# Changing an antibody Fv against a Marinomonas STAS/SEC14 protein

The surface this Fv covers is mostly helical, with hydrophobic side chains set among charged and polar ones and an acidic loop alongside. It belongs to a STAS/SEC14 domain-containing protein from an unclassified Marinomonas.

Target: MAFSLAREENNIIKVVFNDAVDFQQRVAAVDQVCQLVQEGEVVKLLVDLSHFENLMTLEEQEKFGIYLASQDELENAKVASVTAHACSENVIVEAVAFTNGYQVVNFHSLKDAQAWLLGEFN

Starting Fv: VH: EVQLVESGGGLVKPGGSLRLSCAASGFTSRSPFMNWVRQAPGKGLEWVGRIRSKSNGGPTDYAAPVKGRFTISRDDSKNTLYLQMNSLKSEDTAVYYCTTEDFDTENYLLITYWGQGTLVTVSS VL: QSVLTQPPSVSGAPGQRVTISCTGSSSNSELGALVYWYQQLPGTAPKLIIYGSNERPSGVPDRFSASKSGPSASLAITGLQAEDEADYYCQSYDYTGRLRLVFGTGTKVTVL

The predicted pose of the binder on its target:
Amino acid sequence: MAFSLAREENNIIKVVFNDAVDFQQRVAAVDQVCQLVQEGEVVKLLVDLSHFENLMTLEEQEKFGIYLASQDELENAKVASVTAHACSENVIVEAVAFTNGYQVVNFHSLKDAQAWLLGEFN
Amino acid sequence: EVQLVESGGGLVKPGGSLRLSCAASGFTSRSPFMNWVRQAPGKGLEWVGRIRSKSNGGPTDYAAPVKGRFTISRDDSKNTLYLQMNSLKSEDTAVYYCTTEDFDTENYLLITYWGQGTLVTVSS
Amino acid sequence: QSVLTQPPSVSGAPGQRVTISCTGSSSNSELGALVYWYQQLPGTAPKLIIYGSNERPSGVPDRFSASKSGPSASLAITGLQAEDEADYYCQSYDYTGRLRLVFGTGTKVTVL
């Protein structure tokens, strides 16, 4: 029930979720991302959800989206999420983040997500 | 616990201006948003607008009837929310509440808090 | 302009159960996943009585409960008492790209 988190050489912060993921684990991941953020940084965040089983209810997803949107360290962040096909389970989180100036884009490929974060495709 | 105290309400003529303040204290965690909500006499609750808990020119959002006339701002050093109301109309007469959400990290639940309100009367 | 629909009034005798519905519009607003309920006594600010899926703040008796089924939410008050006579509002978030607060039209509860 773990996630992995690291800042990569290209300065992307990458979070990978595996297996069953609940609300507490999503919050913990956000907290750890915020600990890696440098003062004044506009964060580039890659969230790999392609192999996770989402245990959050719709209520928990809405609460998580609001929690994510309240993190000052992530102001104006550029966020790429990577999901398996037909994944609607992150839509609430994306909507809430968008209202707070996040650029949130969903992908089905890590390669495309990384390219977007690095400004290789507008 | 969380306390919200509004001030600055009063009587003002149509076309006038008024600035409301909301002093906030007692948070146990970050508050994601702060809102203004109003209630005209004998009427229901109406959302006026919101600001994200920290502001560096970050997003605000407003209800259509007040957009362009009302401006929400925040002084983070004082934990104070402001509502600048310009070009006031009689239909702006209401009790104005500030509200916030406080994230209870112990239970991972959002709780909302309300001030007691301040009355704005717009009358010639 | 988003608003949630509530009945204008409900009534009951002391000790009875009353329910208050809260529904969204299919075209202009949807009932969000988080539904909040407020009690407003005359001349006072709204008081939060239900948040989350069915959580009560400290001091709110367990005769207040809530449920949600699809596009509709409901507040139930059992063991109705004279002090329950008040206006009640539901509130959720509007998902149509802005996440605005959306309030119900309000319900007056009368204790007969």

H: and L: mark heavy- and light-chain residues, and unprefixed residues are the target's. Numbering is sequential along each chain. All structures and outcomes here come from computation, with nothing measured in an assay. Each mutant is compared with the parent sequence, meaning the best design so far.

## 1. H:P59Q/L:L34R

For this binder, H:P59Q/L:L34R is predicted to hinder binding severely. In the parent, H:P59 has no steady contact, while L:L34 in CDR-L1 rests against E59, E62 and K63 and hydrogen-bonds to E62 through its backbone. Arginine may fit poorly beside K63, but the mutant cannot be placed reliably, so neither change can be singled out.

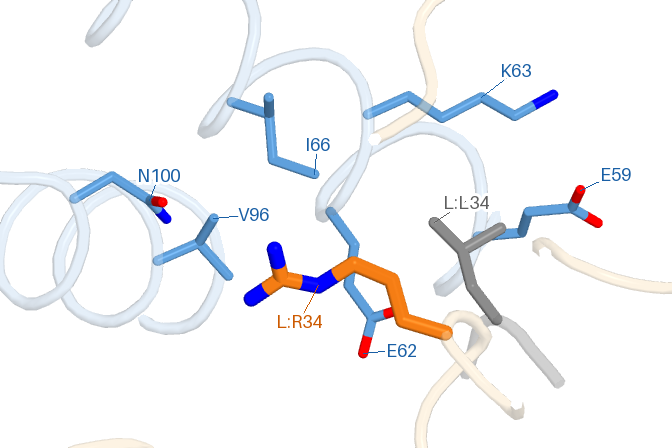
L:L34R near E59, E62 and K63, with the old side chain gray, the new one orange and target residues blue. Dashes in these pictures mark polar contacts in a single prediction; only those that persist from model to model count as bonds in the text.

## 2. H:N107T/L:Y93N

H:N107T/L:Y93N scores as a predicted gain. Position H:107 in CDR-H3, previously without steady contact, now makes a backbone hydrogen bond to K63. Threonine's branched side chain may help set the loop's shape. L:Y93 grazes E62 and I66, the smaller asparagine only E62, and L:L99 loses its packing on V96. Both changes enter the parent sequence.

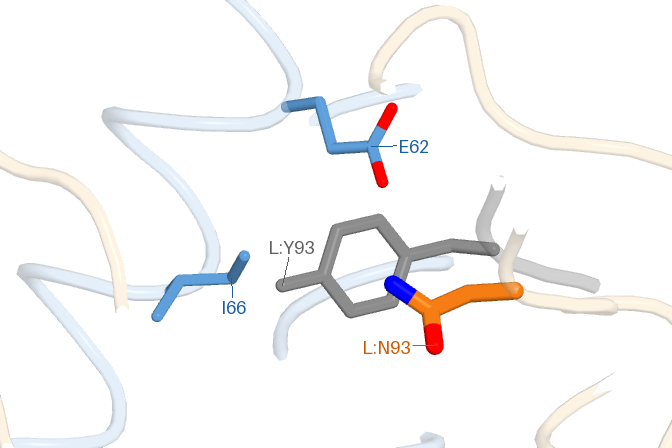
L:Y93N beside E62 and I66.

## 3. H:R30Y/L:G97L

Once H:R30Y/L:G97L is introduced, the modelled interaction weakens. H:R30 in CDR-H1 forms salt bridges with D72 and E73. Tyrosine packs against D72 and hydrogen-bonds to it, but offers this acidic loop no positive charge. L:G97L also gives up a faint contact with T99, and packing shifts elsewhere, so the lost charge is only one plausible cause.

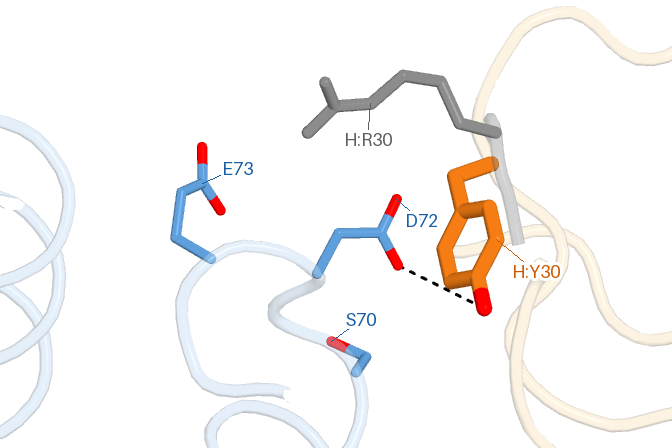
H:R30Y with S70, D72 and E73.

## 4. H:Y108E/L:G52L/L:L99N

The predicted verdict on H:Y108E/L:G52L/L:L99N is much worse binding. In the parent, H:Y108 lies against F23, V27 and Y67, L:G52 brushes E59, and L:L99 packs on T99. Glutamate is a poor chemical match for the tyrosine's hydrophobic patch, though with three changes and no trustworthy pose, that remains a suspicion.

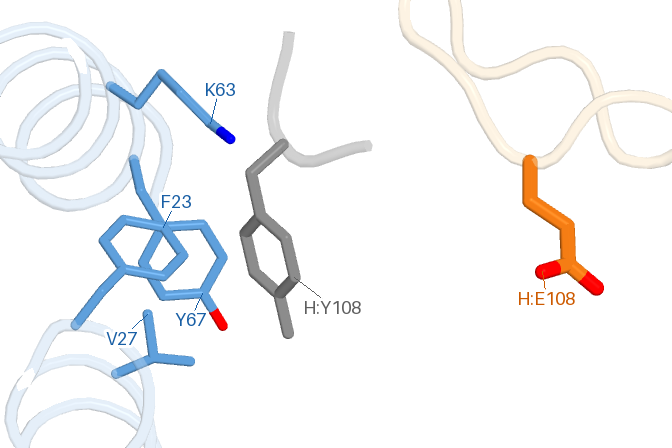
H:Y108E laid onto the earlier design's pose, with F23, V27, K63 and Y67.

## 5. H:K54H/L:S53H

If H:K54H/L:S53H is introduced, binding is expected to stay about the same. H:K54 in CDR-H2 packs against D72 and forms a salt bridge with it, whereas histidine makes no steady contact. L:53 skims E59 as either residue. That salt bridge appears dispensable, perhaps because H:R30 also pairs with D72. The parent sequence stays.

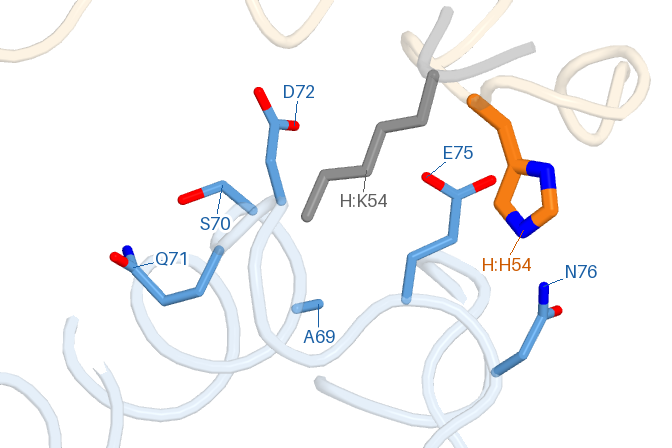
H:K54H near Q71, D72 and E75.

## 6. L:L31F/L:L99Y

For this binder, L:L31F/L:L99Y helps predicted binding. L:31 has no steady target contact before or after, and tyrosine at L:99 touches T99 more lightly than leucine does. Elsewhere, L:S53 gains a hydrogen bond to E59. The changed residues' own contacts don't explain the gain, so the effect may be indirect. Both changes are carried forward.

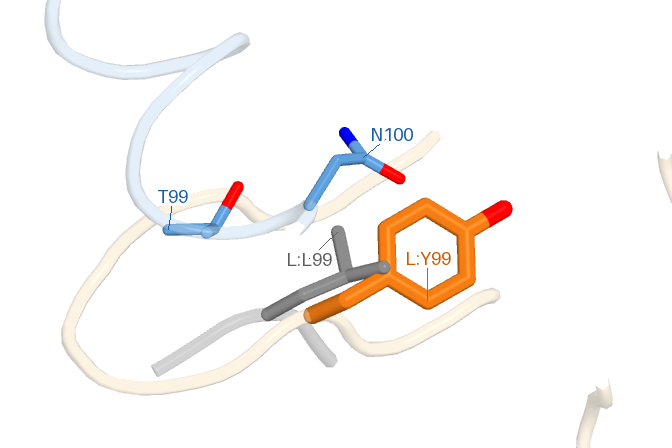
L:L99Y beside T99 and N100.

## 7. H:R50L/H:S53H

Scoring H:R50L/H:S53H gives a large predicted loss. H:R50 in CDR-H2 hydrogen-bonds to N100, which leucine's side chain cannot do. H:S53, with no steady contact, becomes a histidine that bonds to D72. CDR-H3 also loses H:F103's packing on S70 and H:T107's bond to K63, suggesting a disturbance that spreads beyond the changed loop.

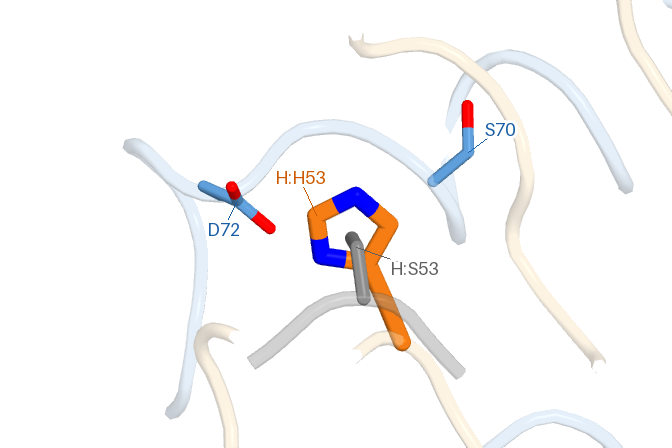
H:S53H with S70 and D72.

## 8. H:T107D/L:G97S

With H:T107D/L:G97S in place, the computed interaction weakens. Aspartate might look like a partner for K63, yet it makes no steady contact, and threonine's backbone bond is gone. L:G97S loses its light touch on T99. H:Y108 picks up a backbone bond to K63, among other new polar contacts, but H:F103 leaves S70 and H:L109 leaves K63. Poorer CDR-H3 packing may be the cost.

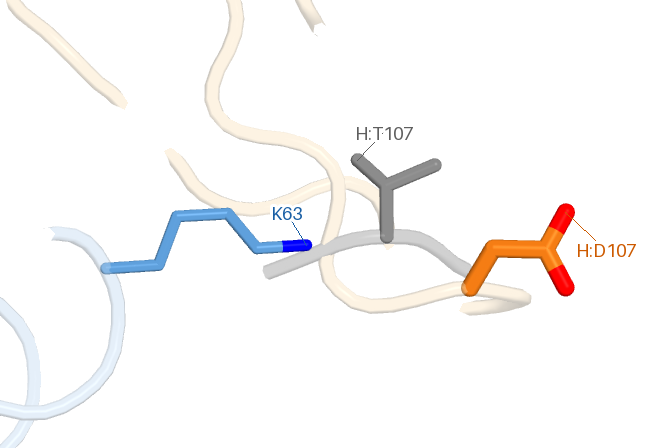
H:T107D beside K63.

## 9. H:R52K/H:D102N/L:R100Q

The binding verdict for H:R52K/H:D102N/L:R100Q is a predicted improvement. H:R52 packs on N100 and hydrogen-bonds to its backbone. Lysine gives up the packing but bonds to the backbones of both A69 and N100, linking two helices. The other two changes each remove a charge at a position with no steady contact, and could contribute indirectly. All three join the parent sequence.

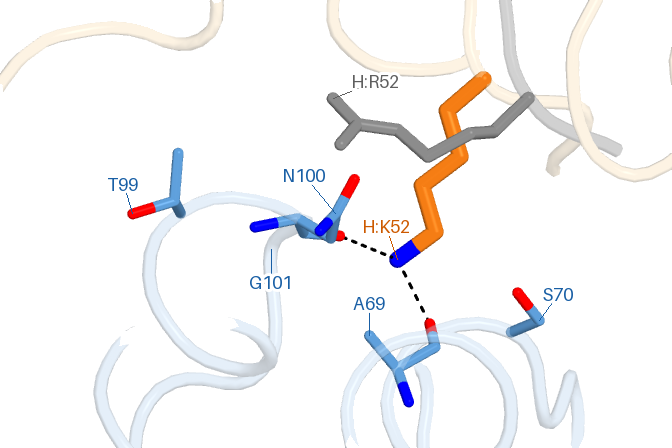
H:R52K among A69, S70, N100 and G101.

## 10. H:F33Y/H:S53M

If H:F33Y/H:S53M goes in, binding is expected to weaken. Tyrosine keeps H:F33's packing on N100 and adds a hydrogen bond to it, while methionine loses H:S53's marginal contact with D72. H:R50 gains a bond to the T99 backbone, but H:R30 loses its D72 salt bridge, which may outweigh the new bonds.

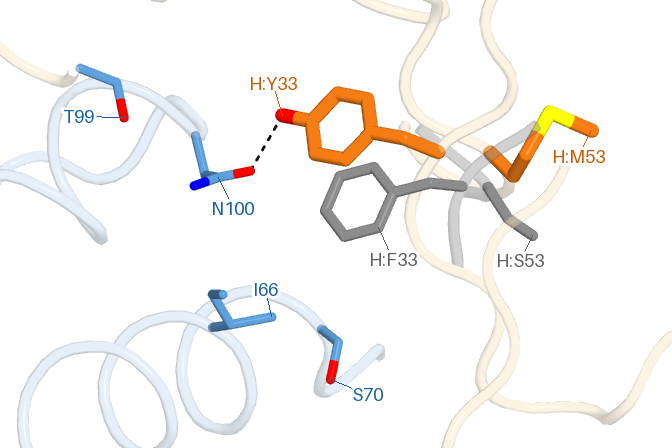
H:F33Y/H:S53M with I66, S70, T99 and N100.

## 11. H:S55A/L:Y99N

For this binder, H:S55A/L:Y99N hinders predicted binding. H:55 only grazes E75 either way. L:Y99 packs on T99 in the current parent, whereas asparagine packs on T99 and N100 and hydrogen-bonds to both, backbone to backbone in the case of T99. These richer contacts don't explain the loss.

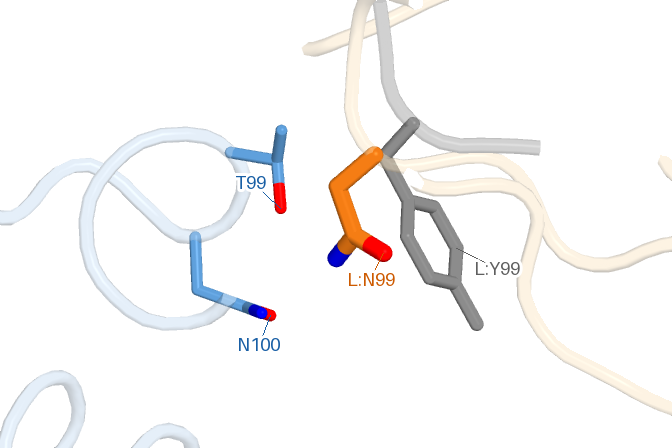
L:Y99N against T99 and N100.

## 12. H:L109M/H:L110S

H:L109M/H:L110S comes out as a predicted loss. Methionine preserves H:L109's packing on K63, but serine, small and polar, gives up H:L110's contact with I66. H:F103 also leaves S70, while H:R50 gains a bond to the T99 backbone. Reduced hydrophobic cover on I66 is the likeliest explanation.

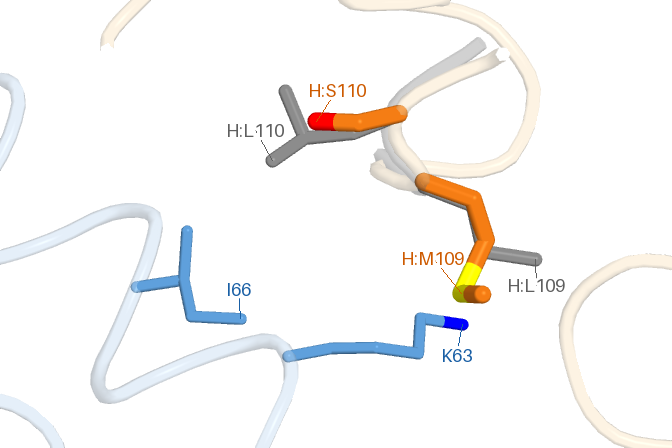
H:L109M/H:L110S next to K63 and I66.

## 13. L:L34M/L:Y99Q

Once L:L34M/L:Y99Q is introduced, the modelled interaction weakens. Methionine reproduces L:L34's packing on E59, E62 and K63 and its backbone bond to E62. Glutamine loses L:Y99's contact with T99, which makes it the more obvious suspect, although neither change is tested alone.

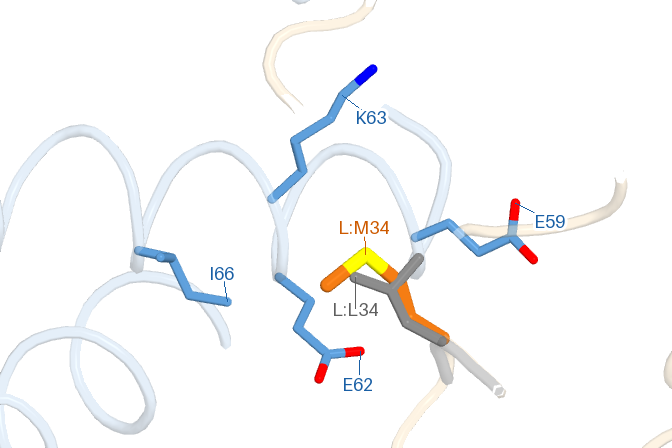
L:L34M with E59, E62, K63 and I66.

## 14. H:Y108E/L:R98S

For H:Y108E/L:R98S, the predicted binding verdict is far worse. Glutamate packs on F23 and Q24 and makes a backbone bond to K63, but loses tyrosine's contacts with V27 and Y67. H:F103 shifts from I66 and S70 toward F23, H:R30 swaps D72 for Q71 and E73, and L:R98S drops a faint contact with T99. Together with mutant 4, this suggests the patch suits a ring much better than a carboxylate.

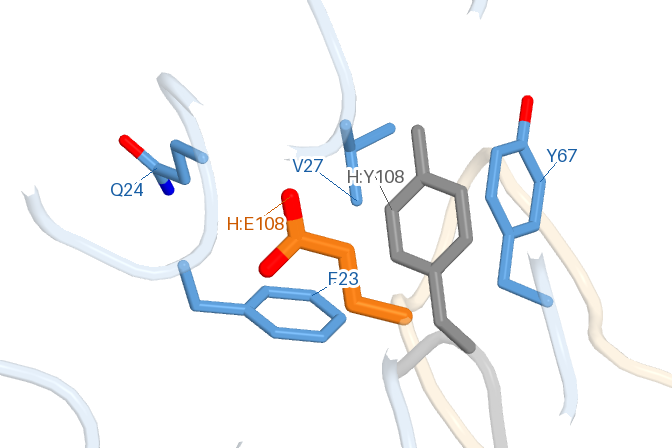
H:Y108E with F23, Q24, V27 and Y67.

## 15. H:R50H/H:K52R

If H:R50H/H:K52R is introduced, binding is expected to weaken sharply. Histidine loses H:R50's bond to N100, and arginine at H:52 returns to engaging N100 without A69. H:F103 leaves S70, and H:T107 and H:L109 both let go of K63. Since earlier parents accommodate H:R52, and mutant 7 shows similar losses, removing H:R50 is the more probable cause.

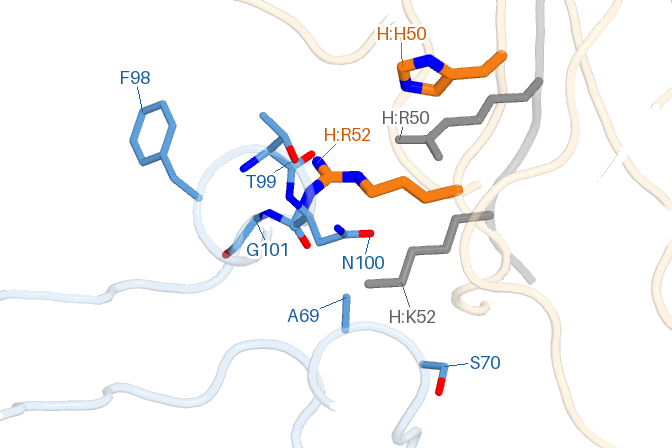
H:R50H/H:K52R near A69, S70, T99 and N100.

## What this target wants from a binder

The best design is mutant 9, with a confident modelled interface and far better predicted binding than the start. It carries H:R52K/H:D102N/H:N107T and L:L31F/L:Y93N/L:L99Y/L:R100Q.

Final Fv: VH: EVQLVESGGGLVKPGGSLRLSCAASGFTSRSPFMNWVRQAPGKGLEWVGRIKSKSNGGPTDYAAPVKGRFTISRDDSKNTLYLQMNSLKSEDTAVYYCTTENFDTETYLLITYWGQGTLVTVSS VL: QSVLTQPPSVSGAPGQRVTISCTGSSSNSEFGALVYWYQQLPGTAPKLIIYGSNERPSGVPDRFSASKSGPSASLAITGLQAEDEADYYCQSNDYTGRYQLVFGTGTKVTVL

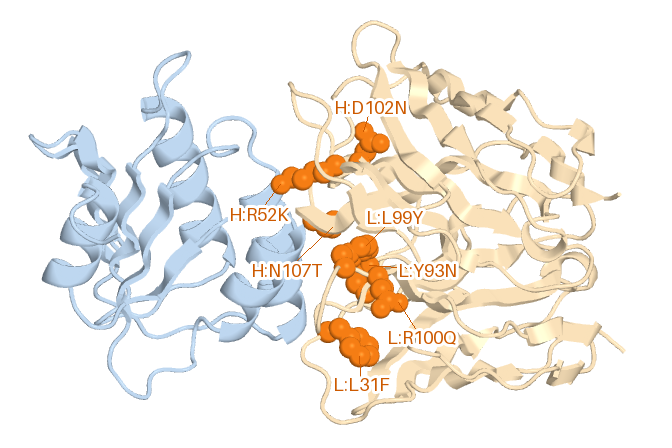
The final complex, with the target pale blue, the binder pale orange and side chains that differ from the start as orange spheres.

Because changes come in groups, preferences at single positions are inferences. The predictions favor a hydrophobic CDR-H3: aromatic H:Y108 on F23, V27 and Y67, H:F103 on I66, Y67 and S70, and leucine at H:110 on I66, with H:T107 and H:L109 holding K63.

Around that core, they favor long, basic side chains: H:R50 for N100, H:K52 for the A69 and N100 backbones, and H:R30 for D72. H:F33 adds packing on N100. In the light chain, L:A33 and L:L34 lie along the E59–E62 stretch, L:N93 and L:Y95 hydrogen-bond to E62, and tyrosine is the favored residue at L:99, beside T99.

The predictions argue against acidic residues at H:107 or H:108, a small polar residue at H:110, and replacing H:R30 or especially H:R50. Extra hydrogen bonds alone are a poor guide, since several mutants gain them and still have weaker predicted binding.